Engineer: The target is a lipoyl-binding domain-containing protein from Bacillaceae, and the binder is a nanobody, numbered sequentially along its chain.

Target sequence: MTKLELITQEWMSQEIVTSPLYGTIEEVLIGTNQRVDEWEPLFIIKNLNGTFQQITVGISGILSKLNVSKNDQITPGFVMAHIIPDK

Starting nanobody: QVQLAESGGGLVQAGGSLRLSCAASGRTSNILSMGWFRQAPGKERDFVAGILWIDGSTYYADSVKGRFTITRDNYKNTLYLQMDSLKPEDTAVYYCKGVVRNERTGLRDYVWGQGTLVTVSS

In silico complex, binder last:
Amino acid sequence: MTKLELITQEWMSQEIVTSPLYGTIEEVLIGTNQRVDEWEPLFIIKNLNGTFQQITVGISGILSKLNVSKNDQITPGFVMAHIIPDK
Amino acid sequence: QVQLAESGGGLVQAGGSLRLSCAASGRTSNILSMGWFRQAPGKERDFVAGILWIDGSTYYADSVKGRFTITRDNYKNTLYLQMDSLKPEDTAVYYCKGVVRNERTGLRDYVWGQGTLVTVSS
């Protein structure tokens, strides 16, 4: 066993869901420990101009941490949630 | 709540085309996304294509990209799947799935149609 194998532990296997834009959380459609499936909506965001967008991810797994609530203001790159992906 | 009804399945020769329809009724303002899944005998139900209801973004399984096209008609609350260049491996029961808002919890929930059989002969 090499020291590199010890450094590459699976602790770093979580994925993050980030906001693509400025806006406000209109709806949170998923709860902590709930299953996430590909391309199914997790959040609805109200943009600054009043239009709505749905946030999805292209992976499946379990939502491990939820960082936002309805009416929170968000900016591009804000981490809204963490997902432990399926293998 | 929301009810889904598929139609358009049938028998077609390889290389042919079919168009599936899925009509949504009931509390259709709760629809968040809709999609198509399929199940071949002895296999799990697999994702085929989906569409987000607010902005119309579409997604496809790799096995159908370039051959299948998902569309919708917002006035009729109807989802369509145009299936071109059909292959025998596309033979399956095709199910319409809706991802809907549960008004009691505020979280998403699922509704399924009864399925429509597509058979592709060589």
């Amino acid at each position: 066993m090499t020291k590199l194998e010890l450094i590459t532990q699976e602790w770093m296997s979580q994925e993050i869901v980030t906001s693509p834009l400025y806006g406000t959380i209109e709806e949170v459609l998923i709860g902590t420990n709930q299953r996430v499936d590909e391309w199914e909506p997790l959040f609805i965001i109200k943009n600054l101009n009043g239009t709505f967008q749905q946030i999805t991810v292209g992976i499946s797994g379990i939502l491990s941490k939820l960082n936002v609530s309805k009416n929170d203001q968000i900016t591009p790159g804000f981490v809204m949630a963490h997902i432990i992906p399926d293998k | 709540q929301v009810q889904l009804a598929e139609s358009g399945g049938g028998l077609v020769q390889a290389g042919g085309s079919l168009r599936l329809s899925c009509a949504a009724s009931g509390r259709t303002s709760n629809i968040l996304s809709m999609g198509w899944f399929r199940q071949a005998p002895g296999k799990e139900r697999d994702f085929v294509a989906g569409i987000l209801w607010i902005d119309g973004s579409t997604y496809y399984a790799d096995s159908v990209k370039g051959r299948f096209t998902i569309t919708r008609d917002n006035y009729k609350n109807t989802l369509y799947l145009q299936m071109d260049s059909l292959k025998p491996e596309d033979t399956a029961v095709y199910y319409c799935k809706g991802v809907v808002r549960n008004e009691r919890t505020g979280l998403r929930d699922y509704v399924w149609g009864q399925g429509t059989l597509v058979t592709v002969s060589s």

What is the site like?

Analyst: It spans target strands and loops, with acidic E27, D37 and E40, nonpolar L29, I30, W39, P41, I44 and F52, and polar Q34 and Q54. All structures and outcomes here are computed, not measured.

Engineer: Each round modifies the parent sequence, the best design so far. Is Y59→D, in CDR2, predicted to leave binding intact?

Analyst: No, it impairs it. Y59 rests against target W39, whereas the aspartate variant has no reliable pose. A small charged group probably cannot cover that ring.

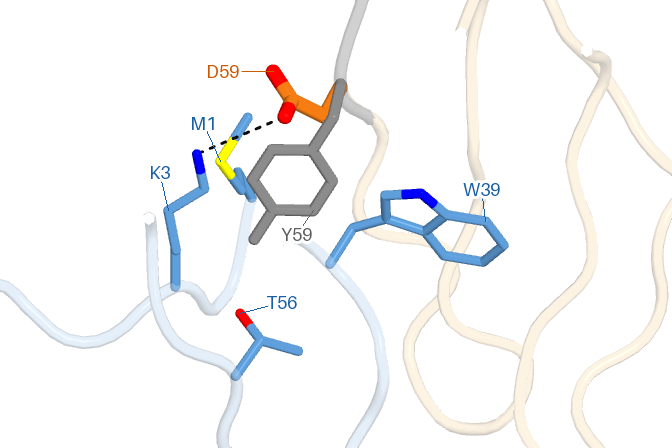
Y59→D near target W39 and T56, with the old side chain gray, the new one orange and target residues blue. These views use one predicted model apiece and draw its polar contacts as dashes; the discussion ignores those that don't recur across predictions.

Engineer: Is L32→P, in CDR1, expected to enhance or reduce affinity?

Analyst: To reduce it sharply. L32 touches target L29 and makes a backbone hydrogen bond to target Q54. Proline, which lacks an amide hydrogen and restricts the backbone, leaves no dependable pose.

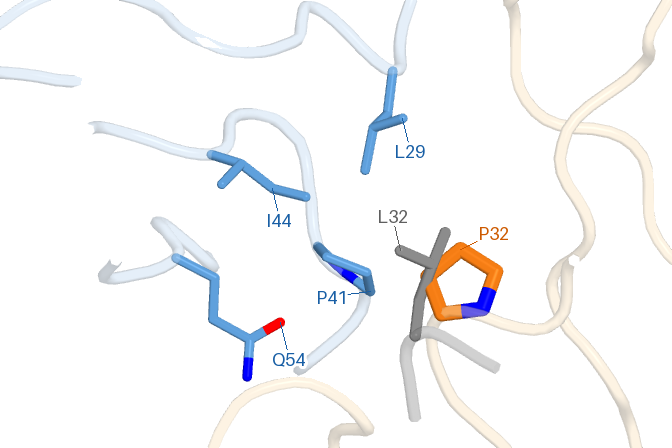
L32→P near target L29, P41 and Q54.

Engineer: Do G106→N, L107→Y and Y110→R, all in CDR3, undermine what the parent does well?

Analyst: No, they are predicted to build on it, and all are carried forward. N106 hydrogen-bonds to target E27, which glycine only grazed. Y107 extends leucine's contact with target L29 and I30 to G31 and Q34. R110 replaces tyrosine's hydrogen bonds to target D37 and E40 with salt bridges and bonds to the target's R35 backbone. No swap can take sole credit.

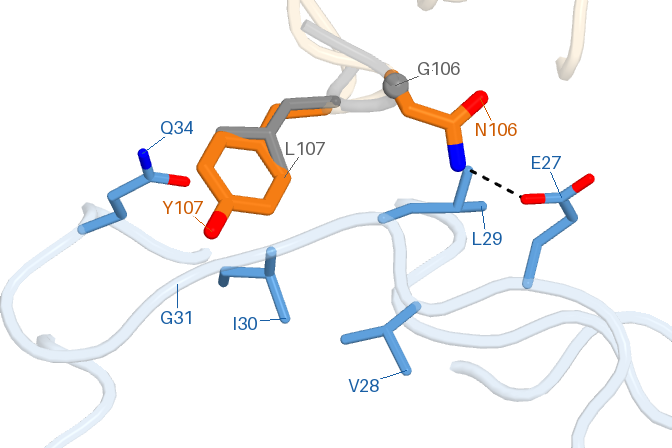
L107→Y and G106→N near target E27, L29, I30 and Q34.

Engineer: Is modelled binding impaired by Y59→L?

Analyst: Yes, severely. Leucine still touches target W39, but binder contacts with target P41, I44 and Q54 are lost elsewhere. With the aspartate result, this suggests tyrosine's flat ring matters beyond being greasy.

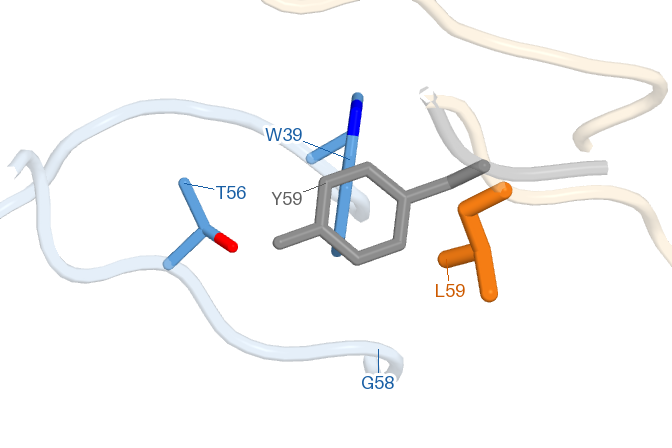
Y59→L near target W39 and T56.

Engineer: Is the binder improved by W53→L, in CDR2?

Analyst: It appears not; predicted binding worsens. W53's backbone hydrogen bond to target Q54 disappears, leucine finds no lasting contact, and binder L32 and L52 also lose interactions with Q54. Leucine may shift the loop.

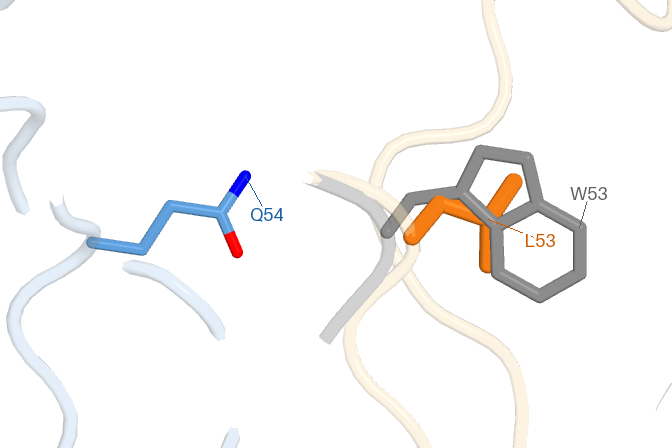
W53→L near target Q54.

Engineer: Does L52→Y, next door, leave binding intact?

Analyst: No, the model has it weakening. Tyrosine keeps leucine's contacts with target P41, Q54 and T56, and adds packing and a hydrogen bond at target W39. But binder residues 32, 53 and 54 lose their backbone bonds to Q54, perhaps displaced by the ring.

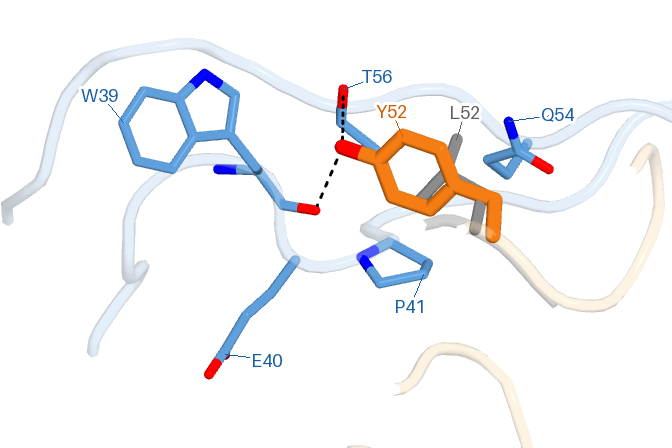
L52→Y near target W39, P41, Q54 and T56.

Engineer: Should L32→G, Y107→N and R108→I together raise or lower affinity?

Analyst: They are expected to lower it greatly, with no credible pose. They remove two side chains lying on target L29, plus R108's salt bridge to target E40. The blame cannot be apportioned.

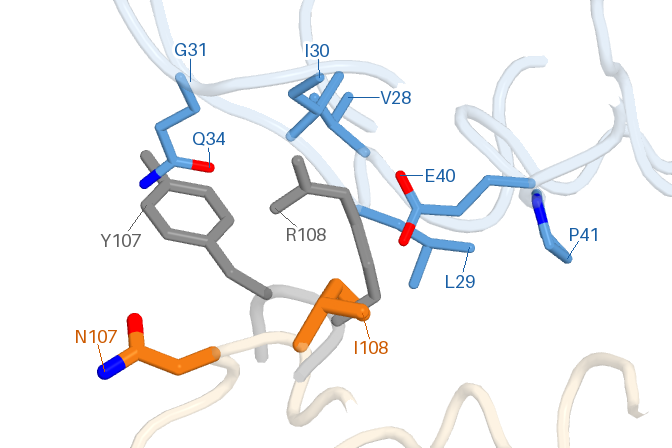
R108→I and Y107→N, laid onto the parent's pose, near target L29, I30, Q34 and E40.

Engineer: Does R108→Q alone undermine the parent?

Analyst: Yes, in the prediction. Glutamine keeps the backbone bond to target L29 and contact with I30, but loses the E40 salt bridge and the hydrogen bonds to target Q34 and R35. Arginine's reach and charge both seem useful.

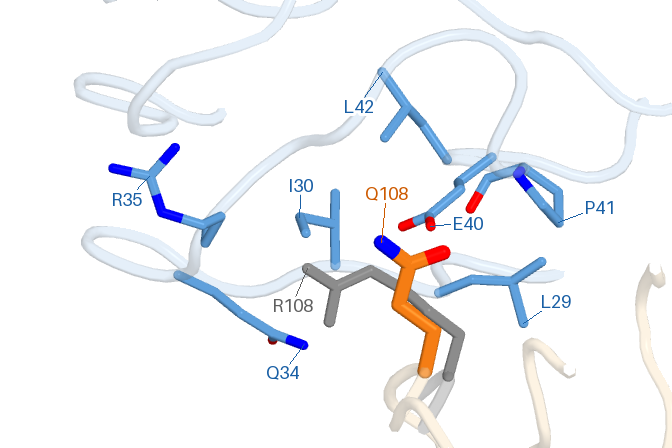
R108→Q near target L29, I30, Q34, R35 and E40.

Engineer: Is binding impaired by I54→L, in CDR2?

Analyst: Not at all; it is predicted to strengthen, and L54 joins the parent sequence. Leucine trades target I44 for Q53 while holding F52 and Q54, although binder W53 loses its backbone bond. Branching farther from the backbone may fit this strand better.

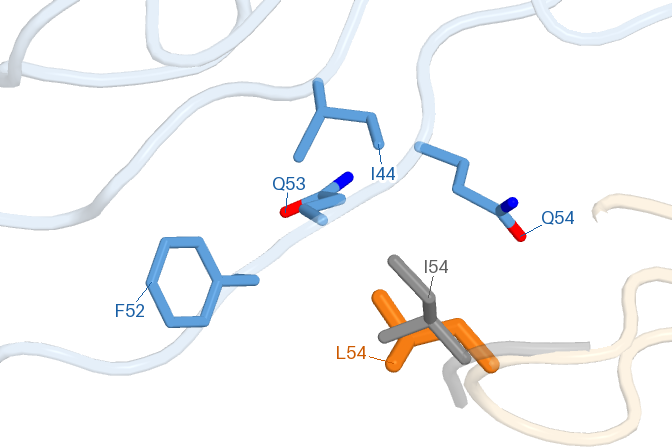
I54→L near target I44, F52, Q53 and Q54.

Engineer: Does L52→I improve the binder?

Analyst: Apparently not; computed binding falls steeply. Of leucine's target partners, P41, Q54 and T56, isoleucine retains only Q54. Since tyrosine also fares worse, shape seems decisive here.

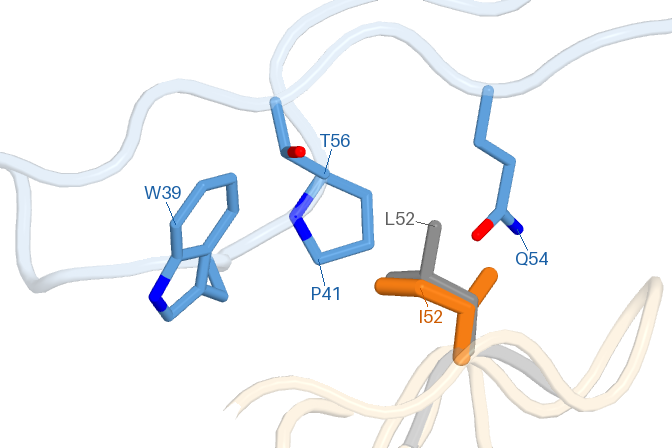
L52→I near target P41, Q54 and T56.

Engineer: Does binding survive L32→R intact?

Analyst: No, it is predicted to suffer. Arginine keeps the target L29 and Q54 interactions and gains a salt bridge to target E27, but leaves P41. Binder N106 loses E27, and L54 loses target F52 and Q53. The new charge pair apparently cannot repay those losses.

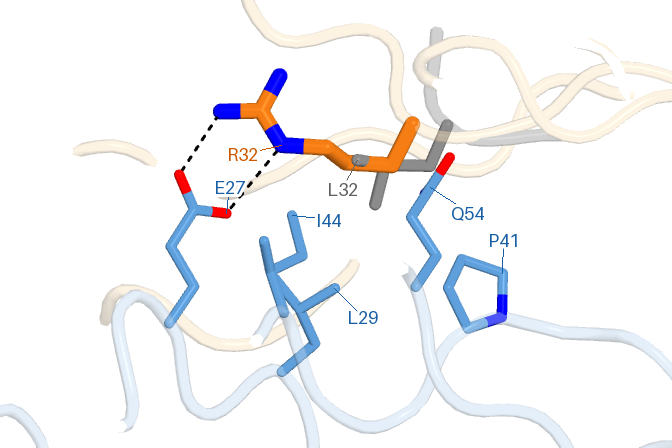
L32→R near target E27, L29, P41 and Q54.

Engineer: Which way is L54→V expected to move affinity?

Analyst: Far down. Valine keeps target F52 and Q54 but misses Q53. It is shorter than leucine and branches early like isoleucine, consistent with a preference for leucine's shape, though the contact changes are modest for such a drop.

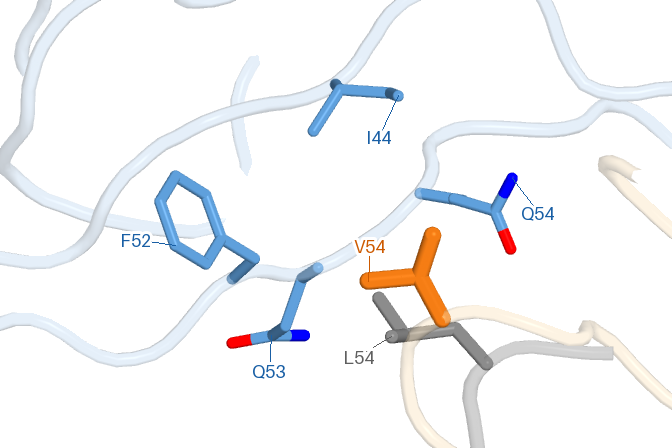
L54→V near target F52, Q53 and Q54.

Engineer: Do L32→M, S33→Y and R110→D undermine the parent?

Analyst: Yes, heavily, as modelled. M32 keeps target L29 but loses P41 and Q54. Y33 extends serine's P41 contact to target E38, W39 and E40. D110 gives up both salt bridges and puts negative charge beside target E40. Repulsion is a plausible cause, but is not isolated.

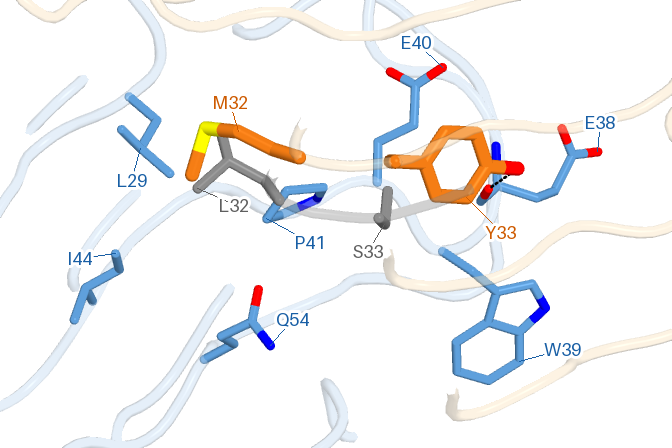
L32→M and S33→Y near target L29, W39, P41 and Q54.

Engineer: Is binding impaired by L32→P in the current parent?

Analyst: Yes, the predicted loss is again large. Proline only brushes target P41 and Q54, losing leucine's L29 contact and backbone bond. The intervening swaps do not rescue it.

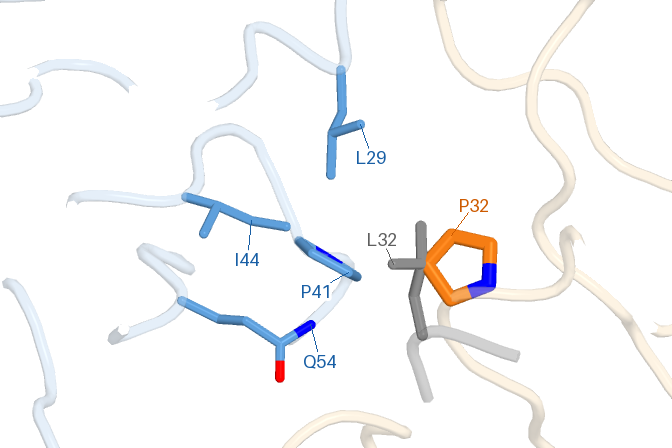
L32→P near target L29, P41 and Q54.

Engineer: Is the binder improved by R101→Y, in CDR3?

Analyst: It appears so in the model, and Y101 is kept. R101 starts out salt-bridged to target E27, but in this parent hardly reaches it. Tyrosine hydrogen-bonds to E27 and lies against both it and target L29. That seems to outweigh losing binder N106's bond to E27 and L54's backbone bond to target Q54.

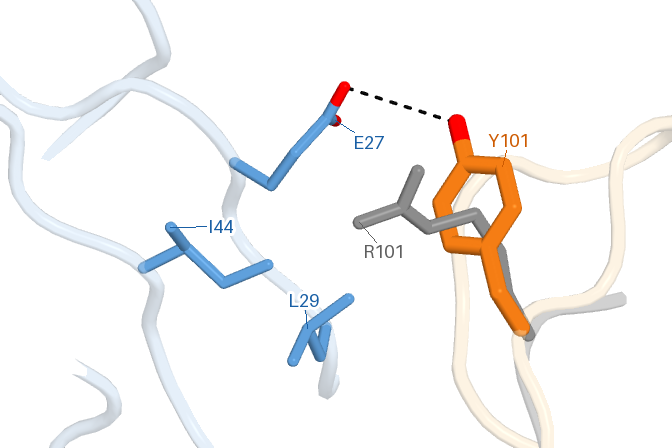
R101→Y near target E27, L29 and I44.

Engineer: Do L32→F, S33→G and V99→L leave binding intact?

Analyst: No, predicted binding drops drastically, and no trustworthy pose emerges. All three original residues touch target P41, so resizing them together may spoil that fit. Their individual effects are unknown.

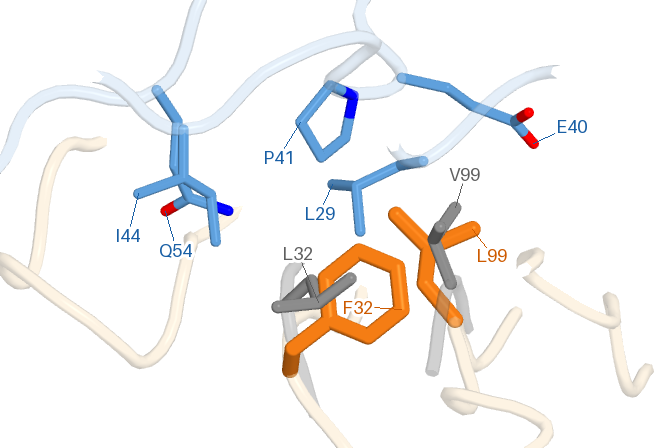
L32→F and V99→L near target L29, E40 and P41.

Engineer: Is Y101→D expected to enhance or reduce affinity?

Analyst: To reduce it strongly. The ring's packing and hydrogen bond give way to a carboxylate beside target E27, where like charges probably repel.

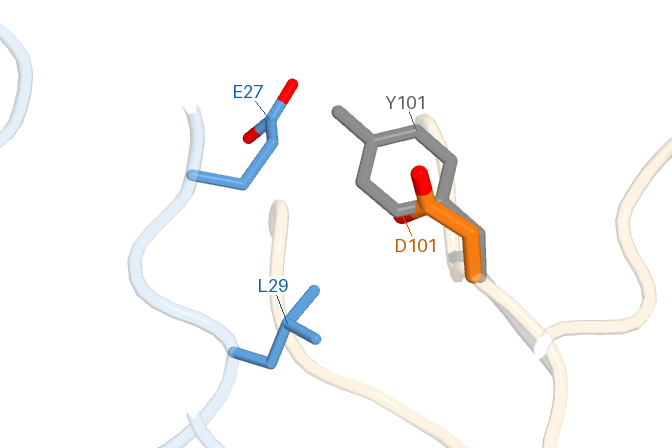
Y101→D near target E27 and L29.

Engineer: Does W53→M undermine the parent?

Analyst: No, it is predicted to keep pace, and W53 stays. Both residues merely skim target Q54. The earlier leucine swap comes in a parent where W53 still bonds to Q54, which may explain the difference.

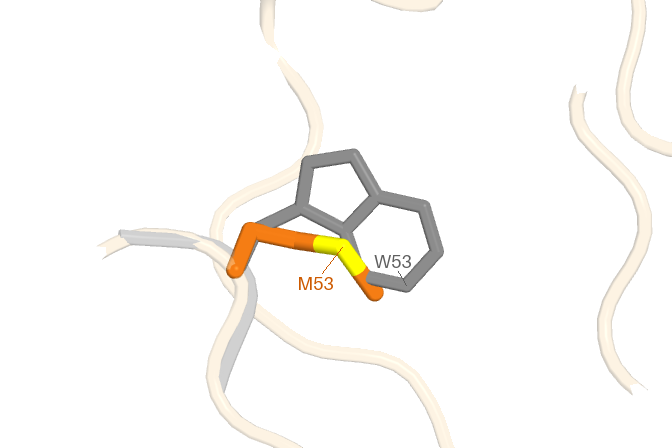
W53→M, with no target residue close enough to draw.

Engineer: Which design comes out best overall?

Analyst: The one carrying I54→L, R101→Y, G106→N, L107→Y and Y110→R. It has a confidently modelled interface and is predicted to bind far better than the start.

Final sequence: QVQLAESGGGLVQAGGSLRLSCAASGRTSNILSMGWFRQAPGKERDFVAGILWLDGSTYYADSVKGRFTITRDNYKNTLYLQMDSLKPEDTAVYYCKGVVYNERTNYRDRVWGQGTLVTVSS

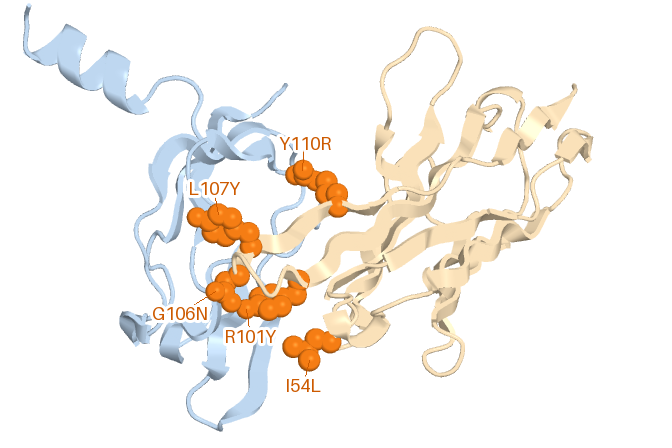
The final complex, target pale blue and binder pale orange, with side chains changed from the start as orange spheres.

Engineer: So what does this target want from a binder?

Analyst: The predictions favor positive charge facing target D37 and E40, supplied by binder R108, R110 and K97. They favor tyrosine at binder 59 against target W39, and at 101 against target E27 and L29. Y107 covers target L29 through Q34, though its benefit is seen only in combination.

They also favor leucine at three binder positions: 32 against target L29 and P41, with a backbone bond to Q54; 52 against target P41 and T56; and 54 along target F52 to Q54. They disfavor acidic side chains facing target E27 or E40, proline at binder 32, early-branching side chains at 52 or 54, and extra contacts gained at the expense of their neighbors' fit.